A minibinder for a streptococcal sensor histidine kinase

An isoleucine on the edge of a β-sheet is the most distinctive residue of this site on a Streptococcus sensor histidine kinase. Its backbone is available for strand pairing, while its side chain joins a hydrophobic surface beside a helix. Structures and binding effects alike are evaluated in silico, and none is measured.

Target sequence: TEIYYINPSLLIRAIQNILTNALEYADKQNPKIKIRVEQEGKELKIGIWNNGSEFPEEVLNNFGKLFYRMDKARSVKEQHYGIGLSFVCRVAKLHKGRVELRNRDEGAEVLITVKCIKS

Starting binder, 90 residues: MKIRFFFSPDNFTPFILYSDDEDVEEALRKIINPISNKILRVAKRLIRKHSKGKKWVLEFTPTMRPFPVSDDENRQFYFDIFEEEEEEER

That isoleucine is target Ile35. The binder's strand, from Trp56 to Thr63, pairs with the target from Pro31 to Val37, and the binder's helix lies along target Leu11, Ile12, Ile15, Gln16, Leu19 and Leu23. Every edit below is in the binder, and each variant is compared with the parent sequence, the best design up to that point.

1. Modeling suggests that, with tyrosine in place of Phe15, isoleucine in place of His50 and glutamine in place of Lys54, the binder loses affinity. Loop residue 15 gives up a glancing contact with target Tyr4 and Tyr5. Ile50 still meets target Leu23, and Gln54 keeps the hydrogen bond to the backbone of target Lys28 while adding contact with Pro31. The pose shifts, but no single edit can be blamed.

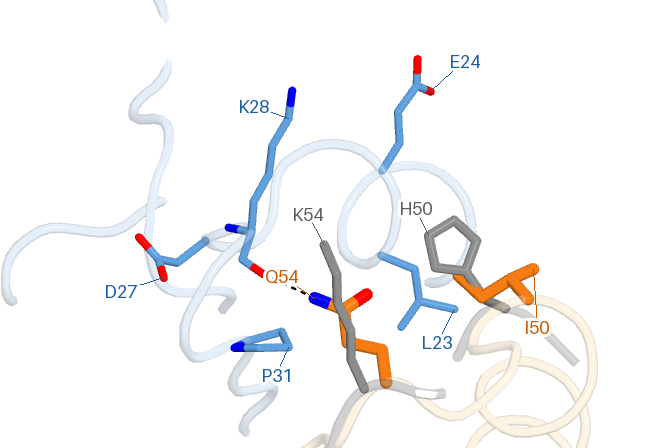
Gln54 and Ile50 near target Leu23, Lys28 and Pro31, with old side chains gray, new ones orange and target residues blue. In every panel, a dashed line is a polar contact in that particular model; some don't hold up in repeat predictions, and the text doesn't count them.

2. With phenylalanine in place of Ile39, aspartate in place of Glu59 and aspartate in place of Arg65, predicted binding is far worse than the parent's. No reliable pose emerges. Ile39 normally nestles among target Ile15, Ile35 and Ile46, where a ring may be too bulky, although the aspartates could also contribute.

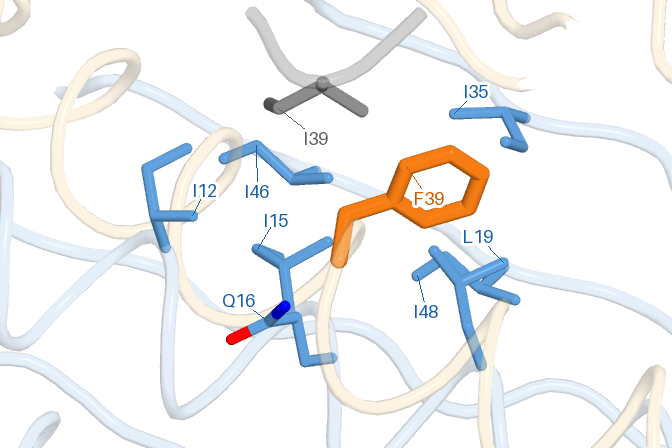
Phenylalanine in place of Ile39, superposed on the parent's pose, near target Ile15, Ile35 and Ile46.

3. For the variant with asparagine in place of Lys38, the computed strength of binding shrinks. Both side chains touch target Ile12, so the contacts alone do not explain it. Lysine's long aliphatic stem may cover an isoleucine better than a short polar amide does.

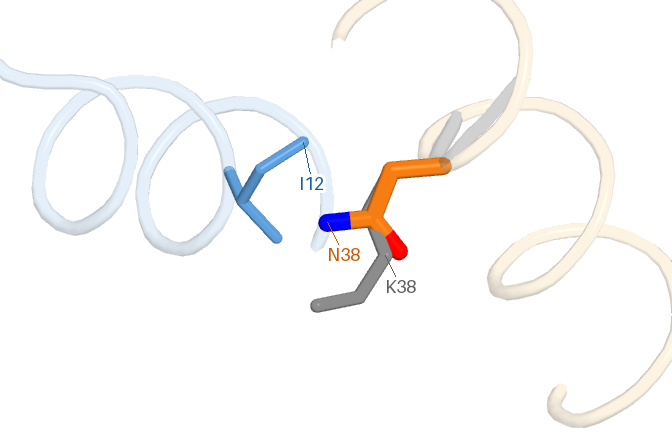
Asparagine in place of Lys38, beside target Ile12.

4. If I had to sum up phenylalanine in place of Leu46, the prediction would be much worse. Leucine rests against target Gln16 and Leu19, whereas the variant cannot be placed with confidence. Since both residues are hydrophobic, I suspect the rigid ring is the wrong shape for the space between the helices.

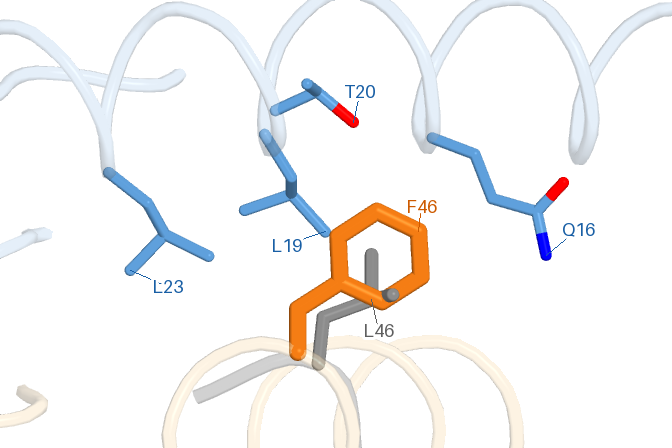
Phenylalanine in place of Leu46, near target Gln16, Leu19, Thr20 and Leu23.

5. With glutamate in place of Phe5, proline in place of Phe7 and serine in place of Pro9, predicted affinity climbs sharply. None of these loop positions holds a steady target contact, before or after. Elsewhere, binder Val24 gains contact with target Ile117, Leu28 with target Ile3, and Ile47 with target Ile33. The effect looks indirect, perhaps through loop conformation, and cannot be assigned to one edit. This variant becomes the parent sequence.

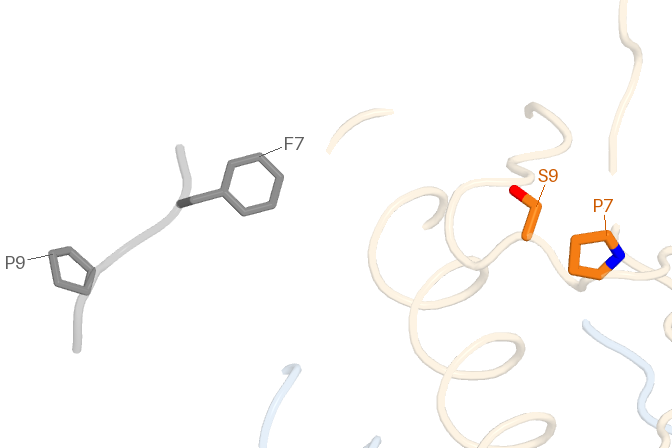
Proline in place of Phe7 and serine in place of Pro9, with the earlier binder superposed on the variant's pose and no target residue near enough to draw.

6. With glutamate in place of Lys38, serine in place of Leu58 and aspartate in place of Glu59, the binder is expected to bind far more loosely. The complex has no dependable pose. In the parent, Lys38 covers target Ile12, Leu58 meets target Ile33 and Ile35, and Glu59 forms a salt bridge with target Lys32. Serine would leave the isoleucines poorly covered, but any of the edits could matter.

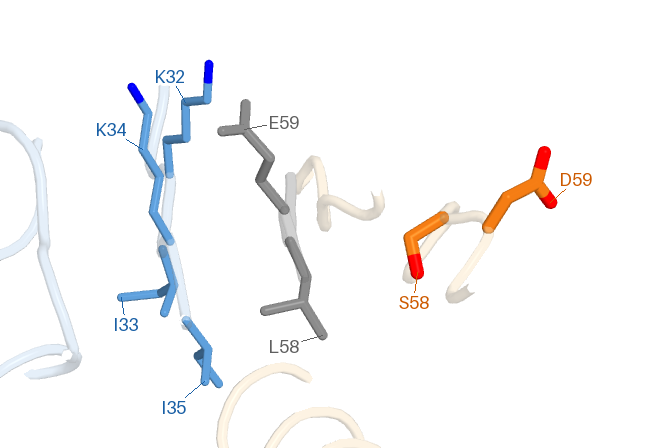
Ser58 and Asp59, superposed on the parent's pose, beside target Lys32 through Ile35.

7. Modeling suggests that aspartate in place of Glu59, on its own, lowers affinity. The backbone hydrogen bonds to target Ile33 and Ile35 survive, but the salt bridge to target Lys32 goes, presumably because aspartate is a methylene too short. The pose shifts, and binder Val24 and Leu28 lose contact with target Ile117. The drop is smaller than in variants 2 and 6, suggesting that their other edits also cost something.

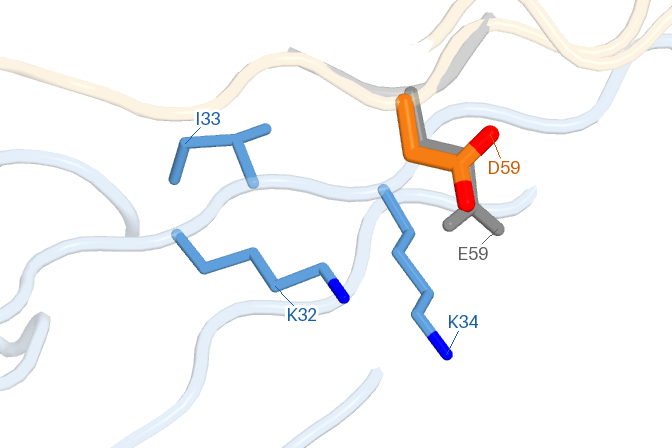
Aspartate in place of Glu59, beside target Lys32, Ile33 and Lys34.

8. With valine in place of Ile31, arginine in place of Ile35 and methionine in place of Glu59, modeled binding is much worse than the parent's. No credible pose is found. In the parent, Ile31 touches target Ile6, and binder Ile35 touches target Pro8 and Leu11. Arginine brings charge to that nonpolar patch and methionine cannot form the salt bridge, though their effects are not separable from valine's.

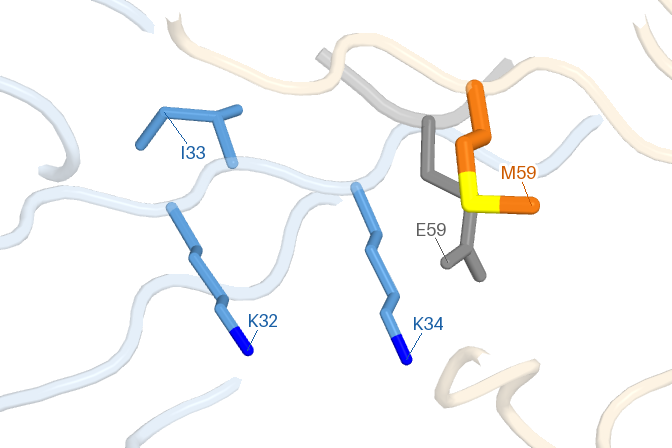
Methionine in place of Glu59, near target Lys32, Ile33 and Lys34.

9. For the variant with leucine in place of Thr61, predicted binding strength falls steeply. Leucine keeps the backbone hydrogen bonds to target Ile35 and Val37 and the contact with Arg36. Yet the pose moves, and binder Ile39 loses target Ile35. The local contacts offer no explanation, though β-branched threonine may hold the strand's shape better.

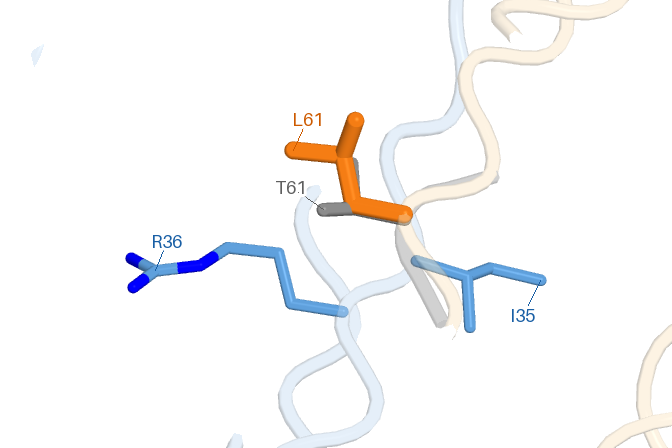
Leucine in place of Thr61, beside target Ile35 and Arg36.

10. My summary of glycine in place of Val42, as modeled, is far worse. Valine leans on target Gln16, while glycine makes no lasting contact and probably weakens the helix too. The binder repositions, gaining loop contacts with target Ile3, Tyr5 and Leu10 but losing those of Val24 and Leu28 with target Ile117.

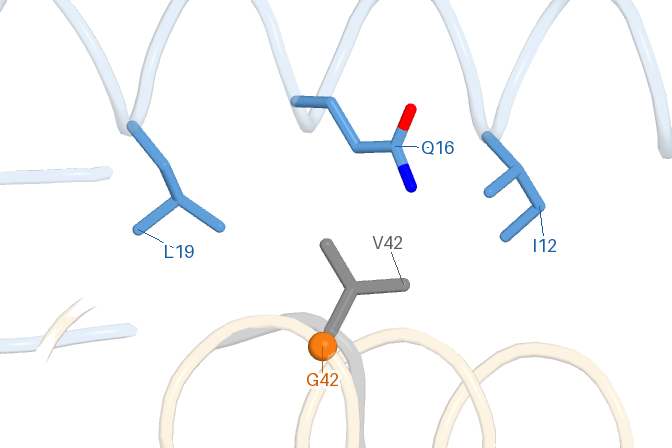
Glycine in place of Val42, facing target Ile12, Gln16 and Leu19.

11. With methionine in place of the binder's Ile35, computed affinity drops a long way. Methionine still touches target Pro8 but trades Leu11 for Ile12, and the binder's Leu28 and Ile47 lose target Ile3 and Ile33, respectively. Hydrophobicity alone seems insufficient here, and a flexible, unbranched chain may fill the space poorly.

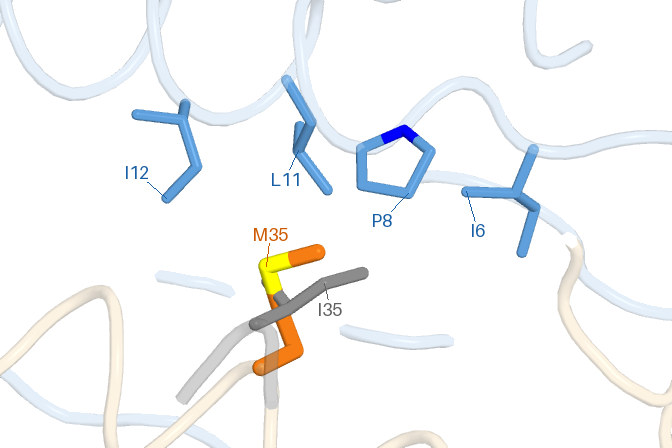
Methionine in place of binder Ile35, near target Pro8, Leu11 and Ile12.

12. With asparagine in place of Glu59, the binder is predicted to bind more loosely. As with aspartate, strand pairing and contact with target Lys34 remain while the salt bridge to Lys32 disappears. Both results fit a need for an acidic group with glutamate's reach.

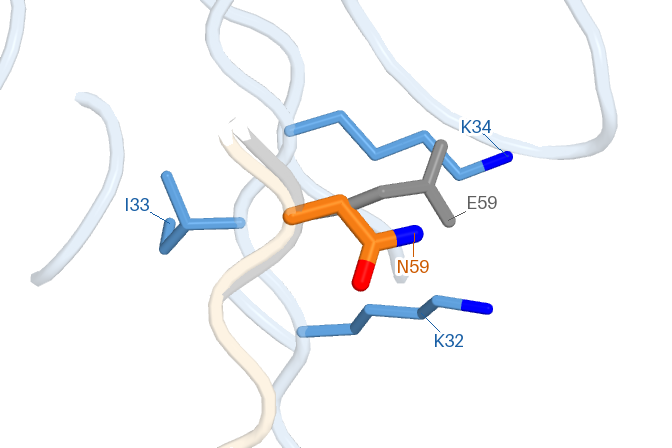
Asparagine in place of Glu59, beside target Lys32, Ile33 and Lys34.

13. Modeling suggests that, with arginine in place of Ile31, the binder loses a great deal of affinity. Contact with target Ile6 vanishes, and arginine finds no steady partner. The pose shifts and binder Leu28 leaves target Ile3 and Cys116. A long charged side chain appears ill suited to this nonpolar corner.

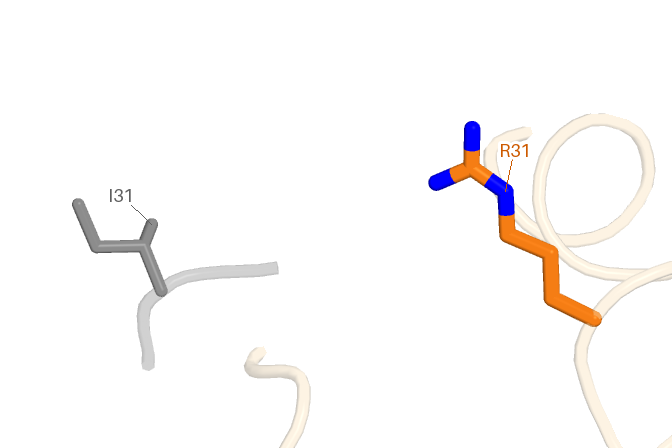
Arginine in place of Ile31, with the earlier binder superposed on the variant's pose and no target residue within drawing range.

14. With threonine in place of the binder's Ile35, predicted binding is far below the parent's. Threonine only grazes target Leu11 and no longer reaches Pro8, and the pose moves as binder Ile32 loses target Leu44. Threonine keeps the branching but is smaller and polar. Taken with methionine, this suggests that both isoleucine's shape and its nonpolar bulk matter.

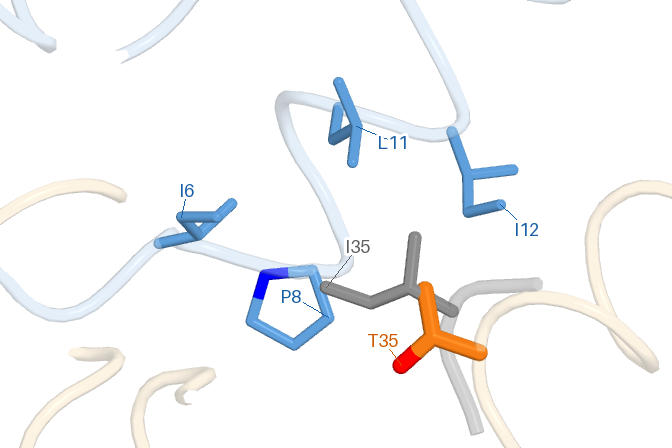
Threonine in place of binder Ile35, near target Ile6, Pro8 and Leu11.

15. For the variant with tyrosine in place of Phe60, the expected strength of binding shrinks greatly. Phenylalanine lies against target Ile35 and Val37, but tyrosine keeps no steady contact. The pose changes, and binder Thr61 loses target Arg36. The added hydroxyl probably finds neither room nor a hydrogen-bond partner on this greasy surface.

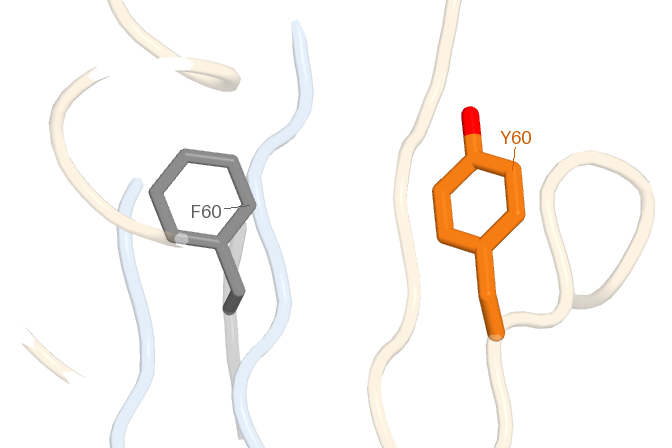
Tyrosine in place of Phe60, with the earlier binder superposed on the variant's pose and no target residue close enough to show.

16. In a word, the prediction for alanine in place of Val42 is worse. Alanine merely brushes target Gln16 and Leu19, where valine sits firmly against Gln16. The loss is milder than with glycine, consistent with a position that benefits from side-chain volume.

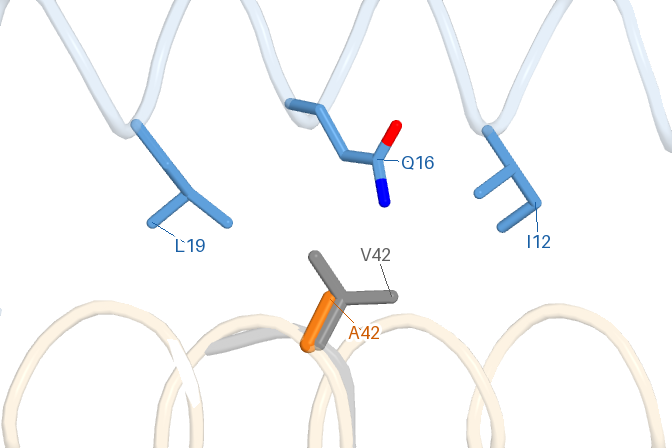
Alanine in place of Val42, facing target Ile12, Gln16 and Leu19.

17. With tyrosine in place of Pro62, modeled affinity climbs. Proline hardly reaches target Val37, whereas tyrosine settles against it. Binder Thr63 and Arg65 gain backbone hydrogen bonds with target Gln39, and Met64 also meets that residue, although Ile47 loses target Ile33. Proline lacks an amide hydrogen and constrains the backbone, so removing it plausibly lets the strand pair further. This variant becomes the parent sequence.

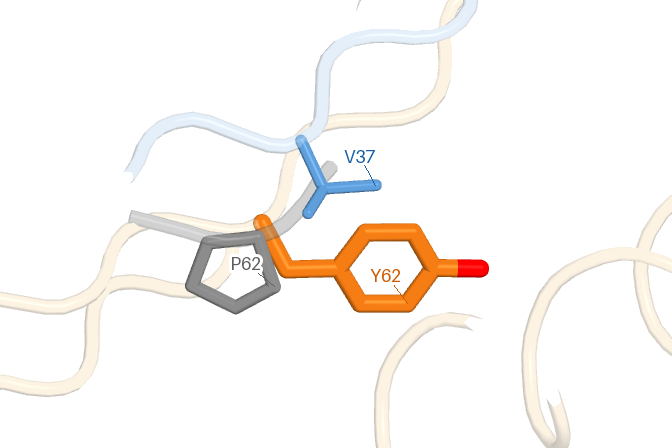
Tyrosine in place of Pro62, beside target Val37.

18. With leucine in place of Phe6, the binder is predicted to bind about as before. Neither side chain at this loop position holds a steady target contact, which fits the neutral result. The edit is not carried forward.

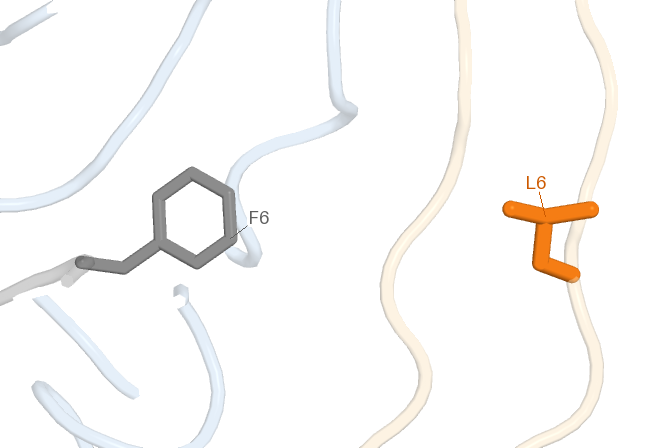
Leucine in place of Phe6, with the earlier binder superposed on the variant's pose and no target residue near enough to draw.

The best design is variant 17, carrying Glu5, Pro7, Ser9 and Tyr62. It is predicted to bind far better than the starting binder, with a confidently modeled interface.

Final sequence: MKIREFPSSDNFTPFILYSDDEDVEEALRKIINPISNKILRVAKRLIRKHSKGKKWVLEFTYTMRPFPVSDDENRQFYFDIFEEEEEEER

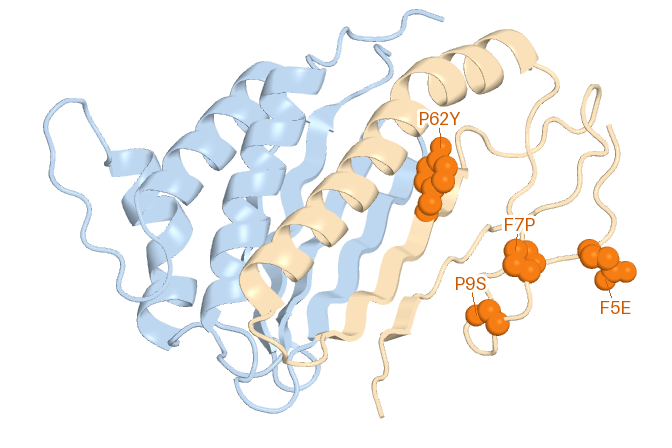
The final complex, with the target pale blue, the binder pale orange and side chains that differ from the start as orange spheres.

For this target, the predictions favor a binder strand that pairs along Pro31 to Val37 and continues, free of proline, to Gln39 and Gly41. On that strand, binder Trp56, Leu58, Phe60 and Tyr62 cover nonpolar target surface, Glu59 reaches target Lys32, and threonine is preferred to leucine at 61. On the binder's helix, they favor isoleucine at 31 and 35, lysine over target Ile12 at 38, valine at 42 and leucine at 46. Binder Ile39 sits among the target's isoleucines and Leu28 near its chain ends, though neither is tested alone. The models disfavor charge at binder position 31, methionine or threonine at 35, smaller residues at 42, a ring at 46, short side chains at 59 and a hydroxyl on the ring at 60. They also favor Glu5, Pro7 and Ser9 as a set, even though these make no steady contact with the target.